User: Which surface of the bacterial glycine cleavage system H protein does this 70-residue minibinder cover?

Target: MDVPENLKFTKSHEWVKSLEGGIVEIGLTDFAQSELGDIVFVNLPKAGDVLKAGTSFADVESVKAVSDIYSPLNGTVKEANQQVLDHPESINSAPYEAWLIRAQGDIPAGGLLSPAEYKALLG

Starting binder: SEAARHRFLQEYVDKYTAAKAWVAEGRAGDAIRMYESIRRLISENAHLVSPQLIESLIRNADDVKRKALQ

In silico complex, binder last:
Amino acid sequence: MDVPENLKFTKSHEWVKSLEGGIVEIGLTDFAQSELGDIVFVNLPKAGDVLKAGTSFADVESVKAVSDIYSPLNGTVKEANQQVLDHPESINSAPYEAWLIRAQGDIPAGGLLSPAEYKALLG
Amino acid sequence: SEAARHRFLQEYVDKYTAAKAWVAEGRAGDAIRMYESIRRLISENAHLVSPQLIESLIRNADDVKRKALQ
């Protein structure tokens, strides 16, 4: 499983990329997409929607199942990725380029795993 | 049923992936024939999934046809 060294991760298999201005991008890891199988639909929040750490902010539908996506932060959605909404299979083909939302807010201490910690979680 | 939904979506994905590959290879005729097969598949199985998912599947299939015709 690919685990980029420049990202942080959650125990529920979301990745977090820090951008300038206190903005983060959030997506699904390579492990998550491989477990889900072919993704056919994603339901994303809109700009201005409130995020609460540890609660679902979106869901993804694959040929096998529907799965919730959990927020790592308390804050607000800045933007949802229209390219992923139009082409949800991009989550399978390029999971670390297929950001779902950009958001701004506060990540609770201890809420993120380093790449090494995430690799250890995968076993 | 969930089994029927799974078979439908799996068949859709297989056909859609093939059609996209044929567009990329310049095999427009093959891609158009697959597009027509995809539209029949959607029509026959639309009751198995939400209207919003159906609209998304159709939009993506139509996009393949449009690219094949370029």

Expert: The modeled site spans strands carrying the target's V40, F41, D59 and E61, loops carrying D38, V63 and K64, and a helical patch with D86, P88 and E89. It mixes hydrophobic side chains with acidic ones. All structures and binding effects here are computed, and none has been checked by experiment.

User: Rate the binder mutation R5D, in helix 1, as positive, negative or null for affinity.

Expert: The starting binder has no reliable docked position, so R5 has no assignable partners. The predicted effect is negative. The variant cannot be placed reliably either, so contacts do not explain the loss, although aspartate may be unwelcome near an acidic surface. The starting sequence remains the working design.

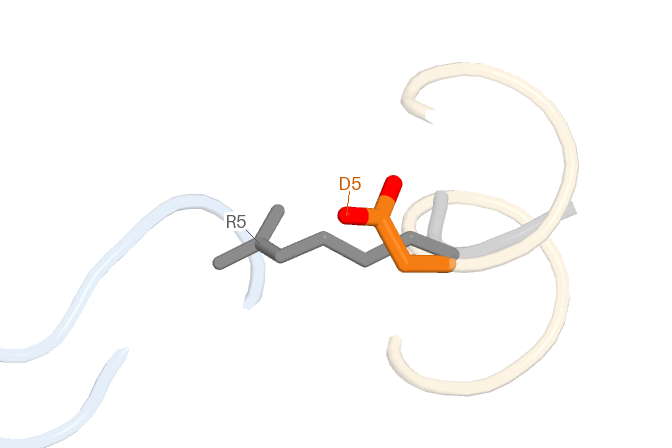
R5D, with the old binder laid onto the new pose and no target residue near enough to draw; close-ups show old side chains in gray, new ones in orange and target residues in blue. The close-ups each come from a single predicted structure, whose polar contacts are dashed; a bond that most other predictions lack is treated as absent in the text.

User: If a variant combined Y16I and K20R in helix 1 with N60D in helix 3, would it lose grip on the target?

Expert: The old residues' contacts are likewise unknown. Yes, its predicted grip loosens. Its placement stays uncertain, no single mutation can be blamed, and none is kept.

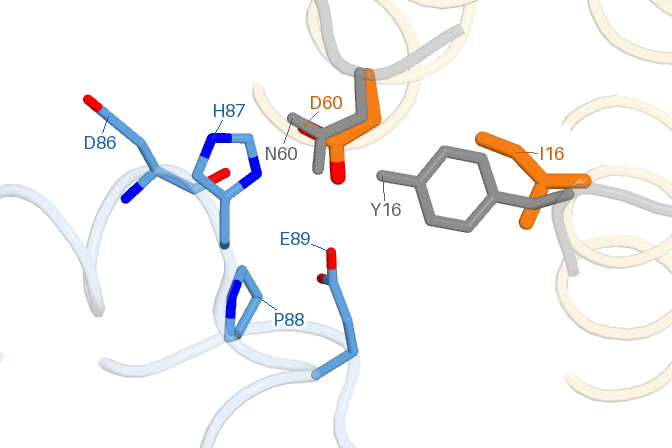
N60D and Y16I with target D86, H87, P88 and E89.

User: Would R5H with Q10Y, both in helix 1 and still without defined partners, make the binder better?

Expert: Probably not; it looks worse in the prediction. No dependable binding arrangement emerges to explain why, and the working design is unchanged.

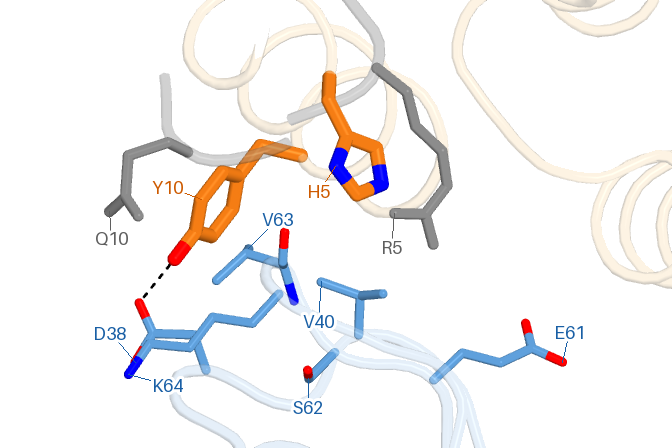
R5H and Q10Y with target D38, V40 and E61 through K64.

User: Binder Y12 in helix 1 and S50 in a loop also lack defined partners. Would Y12W with S50R count as affinity maturation?

Expert: Yes, predicted affinity rises greatly, and the binder now docks convincingly. R50 lies against target F41 and forms salt bridges with target D59 and E61, while W12 makes no consistent contact. Arginine seems well suited here, with a hydrocarbon stem for the aromatic ring and a positive tip for the acids. This variant does not separate the mutations' contributions, however, and both enter the working design.

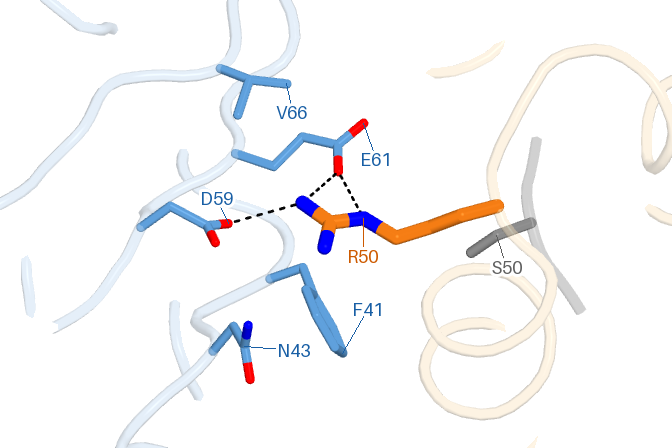
S50R with target F41, N43, D59, E61 and V66.

User: In helix 1, H6 touches target V63 and hydrogen-bonds to its backbone. In helix 3, Q52 rests on target F41. How do you rate H6Y with Q52E?

Expert: Null for predicted affinity, most likely. Y6 loses the hydrogen bond but touches target V63 and K64, and E52 still rests on F41. The preserved packing may be enough at both positions. Neither mutation is kept.

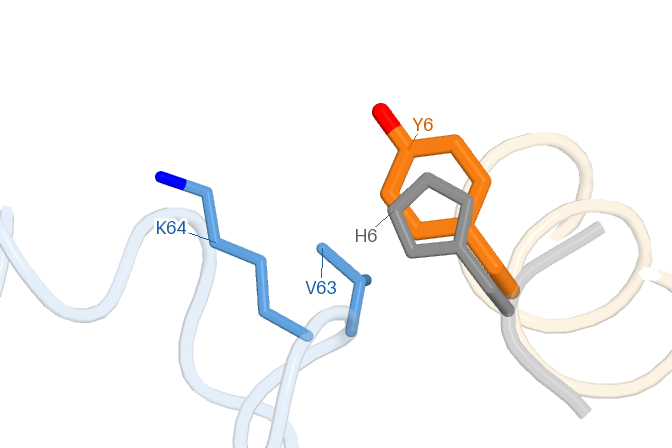
H6Y with target V63 and K64.

User: V13 in helix 1 sits against target D38. Would a V13R variant lose grip?

Expert: Yes, its predicted grip loosens sharply, and it no longer settles into a clear position. Arginine beside an aspartate sounds attractive, but there may be room here only for a compact side chain. V13 stays.

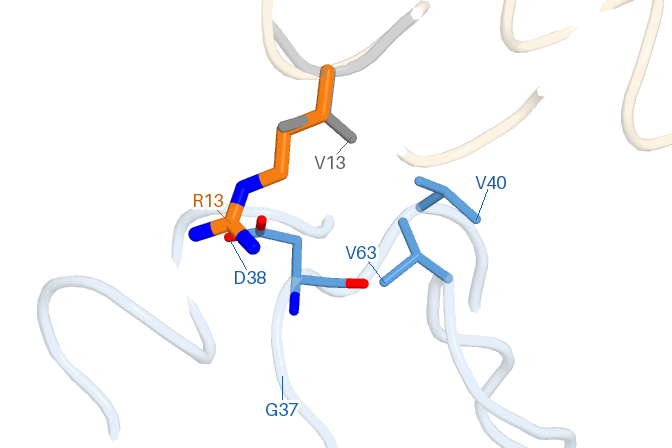
V13R laid onto the earlier design's pose, with target G37, D38, V40 and V63.

User: Binder K20 forms a salt bridge with target E89. In helix 3, L53 contacts target V40, F41 and E61, and R59 grazes target L85. Would K20R, L53Y and R59Y improve the binder?

Expert: Probably not; the prediction is far worse, with no reliable docking. Tyrosine at binder position 53 might crowd the target's strands, but the other mutations could also contribute. All are dropped.

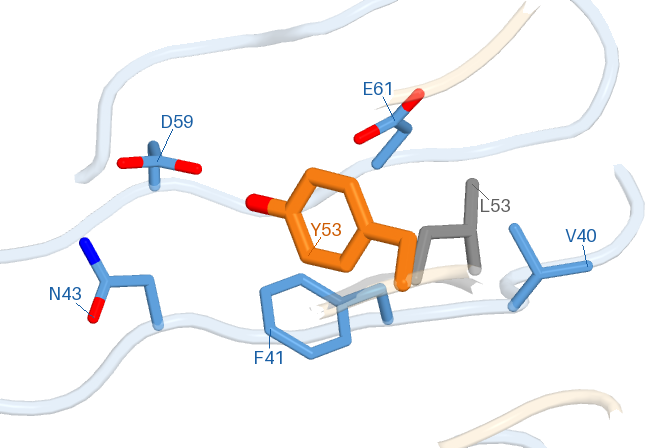
L53Y laid onto the earlier design's pose, with target V40, F41, N43, D59 and E61.

User: Would R50M mature affinity, replacing the loop arginine that meets target F41, D59 and E61?

Expert: No, it severely erodes predicted affinity, and the binder's placement becomes uncertain. Methionine offers a long, flexible side chain but no charge, which suggests that the salt bridges are central to what R50 provides. The arginine is retained.

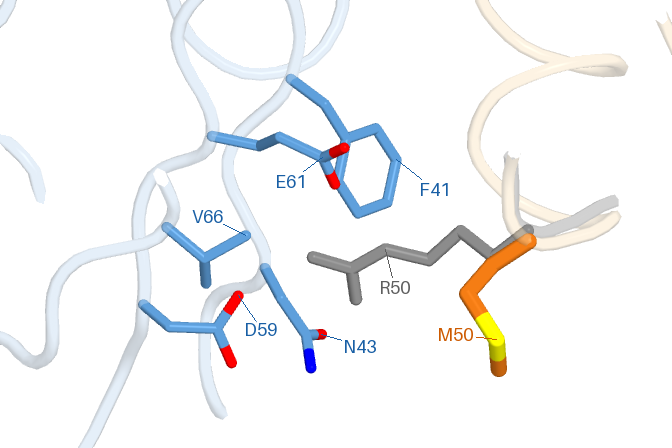
R50M with target F41, N43, D59, E61 and V66.

User: Binder R5 now lies along target E61, forms a salt bridge with it and hydrogen-bonds to the backbone of S62 and V63. Binder L53 covers target V40, F41 and E61, while its helix 3 neighbor L57 has no stable partner. Rate R5V, L53R and L57F together.

Expert: Strongly negative, by prediction. No clear binding arrangement survives. Valine cannot reproduce arginine's polar bonds, and the larger helix 3 residues may fit poorly, but these effects cannot be separated. The working design stands.

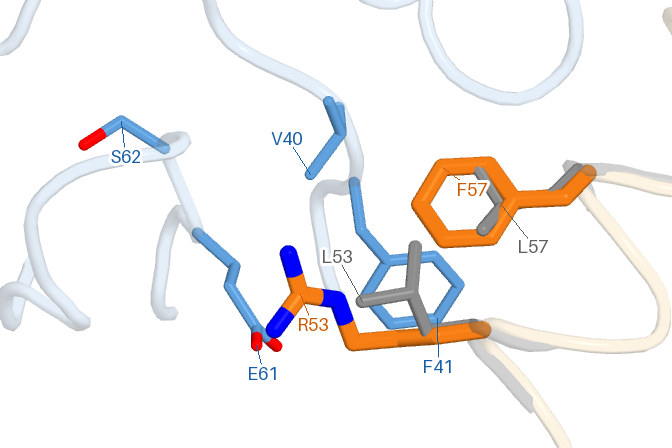
L53R and L57F laid onto the earlier design's pose, with target V40, F41, E61 and S62.

User: Would the binder lose grip with L53V alone, at that same spot over target V40, F41 and E61?

Expert: No, its predicted grip tightens greatly. V53 rests on target F41, and binder R59 gains a hydrogen bond to the backbone of target L85. The shorter side chain may let helix 3 seat more comfortably while preserving hydrophobic contact, so touching more residues is not necessarily better. L53V joins the working design.

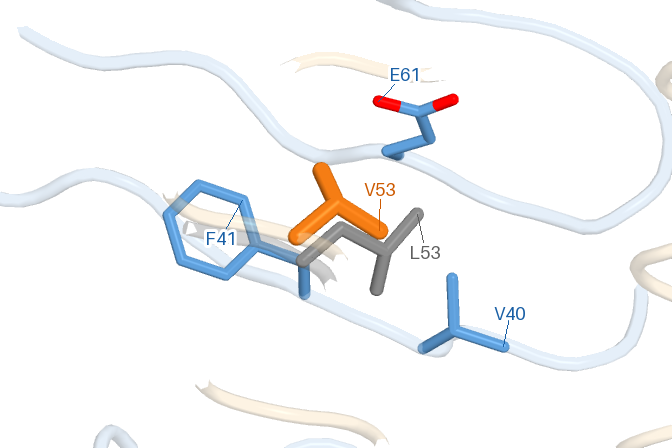
L53V with target V40, F41 and E61.

User: Binder H6 now simply leans on target V63. Would H6Y by itself make this binder better?

Expert: Probably not; predicted binding looks unchanged. Tyrosine leans on the same valine, suggesting that either ring can supply this contact. H6 stays.

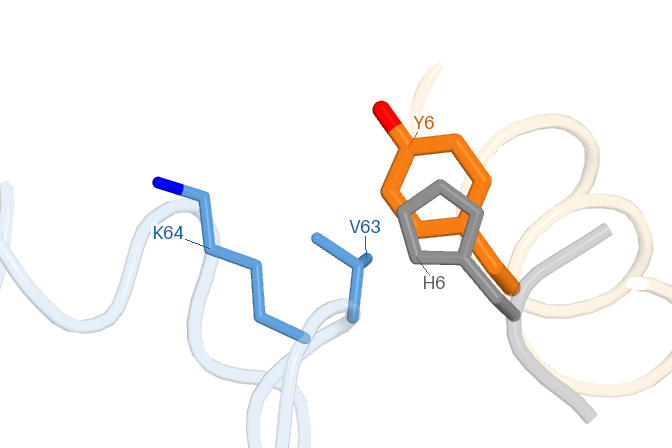
H6Y with target V63 and K64.

User: Binder R5 contacts target E61 and A65, keeping its salt bridge and bonding to the backbone of S62, V63 and A65. In helix 3, N60 hydrogen-bonds to the backbone of target D86, and D63 brushes target H87. Would R5Y, N60H and D63R be affinity-maturing?

Expert: No, predicted affinity falls steeply. Y5 touches and hydrogen-bonds to target E61, but the salt bridge and backbone bonds disappear. H60 and R63 both bond to the backbone of target D86, with H60 against D86 and P88, and R63 against H87. Elsewhere, binder H6 reaches target K64, and binder R59 loses its bond to target L85. Losing the R5 network plausibly outweighs the new contacts, though that change is not isolated. Nothing carries forward.

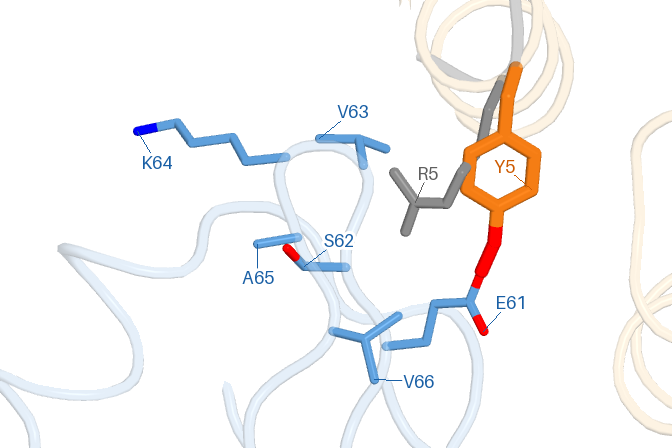
R5Y with target E61 through V66.

User: Binder Q10 only skims target D38 and V63, while Q52 and S56 in helix 3 lie against target F41. Are Q10V, Q52F and S56N together positive, negative or null?

Expert: Negative, most likely, with a large predicted loss. V10 meets target V63, F52 and N56 both touch target F41, and N56 bonds to the backbone of target V40. Binder R59 also gains packing and a backbone hydrogen bond at target D86. These contacts do not explain the decline, and the variant is set aside.

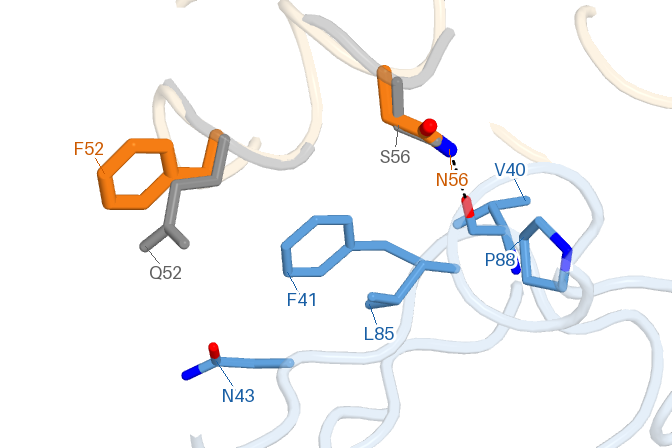
S56N and Q52F with target V40, F41, N43, L85 and P88.

User: E2 in helix 1 makes glancing contact with target K64, as binder L57 does with target V40. Binder R50 still engages target F41, D59 and E61. Would E2K, R50G and L57K loosen the grip?

Expert: Yes, the modeled grip is much weaker, and docking becomes unreliable. Glycine removes the charged side chain, consistent with the R50M result, although either lysine could add to the loss. None is adopted.

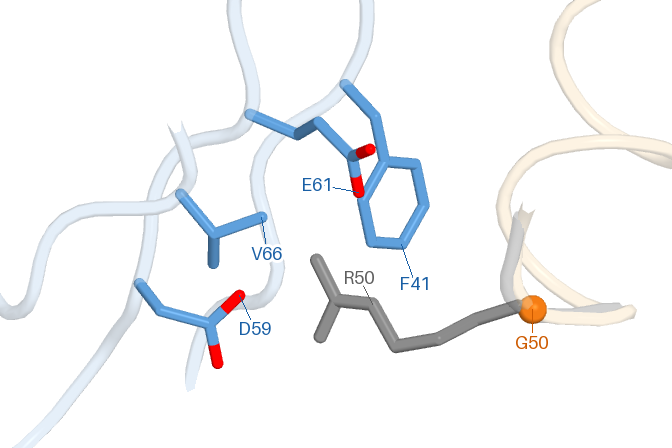
R50G laid onto the earlier design's pose, with target F41, D59, E61 and V66.

User: Binder Y16 hydrogen-bonds to target E89, N60 bonds to the backbone of target D86, and D63 lightly touches target H87. Would Y16L, N60Q and D63S make the binder better?

Expert: Probably, yes; predicted binding improves. Q60 hydrogen-bonds to the backbone of target V40 and rests against P88. L16 and S63 have no persistent partners, and binder R59 loses its bond to target L85. Glutamine's extra length may reach a better backbone partner, but the gain belongs to the group, and all three enter the working design.

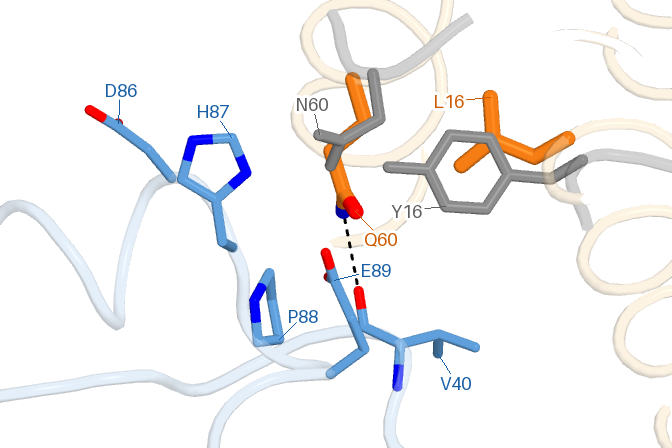
N60Q and Y16L with target V40 and D86 through E89.

User: Would Q60W mature affinity, replacing that glutamine between target V40 and P88?

Expert: No, computed affinity erodes badly. W60 lies against target P88 and E89 without the bond to V40, and binder K20 loses its salt bridge to E89. The bulky ring seems to cost polar interactions that its packing cannot replace. Q60 is kept.

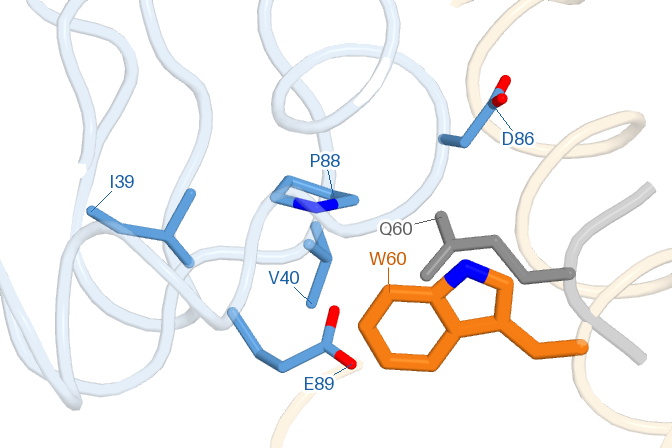
Q60W with target I39, V40, D86, P88 and E89.

User: Which design is best overall?

Expert: The working design with Y12W, Y16L, S50R, L53V, N60Q and D63S. It is predicted to bind far better than the start, with a confidently modeled interface.

Its sequence: SEAARHRFLQEWVDKLTAAKAWVAEGRAGDAIRMYESIRRLISENAHLVRPQVIESLIRQADSVKRKALQ

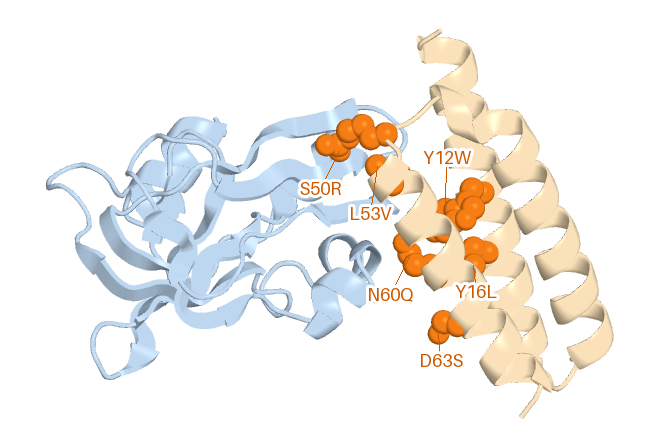
The final complex, with the target pale blue, the binder pale orange and side chains that differ from the start as orange spheres.

User: What does this target want from a binder?

Expert: The predictions favor arginines facing the acidic strands. Binder R50 bridges target D59 and E61, and even methionine is a poor substitute. Binder R5 pairs with target E61 and bonds to the backbone of S62 and V63. Every variant replacing it fares worse, though most carry other mutations too.

Around the target's hydrophobic patch, fit appears to matter more than bulk. Binder Q52, V53 and S56 meet target F41, with valine much preferred to leucine at position 53, while binder L9, W12 and L57 cover target V40. Binder position 6, against target V63, accepts histidine or tyrosine.

Toward the target's helical patch, the models favor binder Q60, which bonds to the backbone of target V40 while touching P88, alongside a salt bridge from binder K20 to target E89. They argue against removing either key arginine, putting arginine at binder position 13, enlarging position 53 or placing tryptophan at position 60.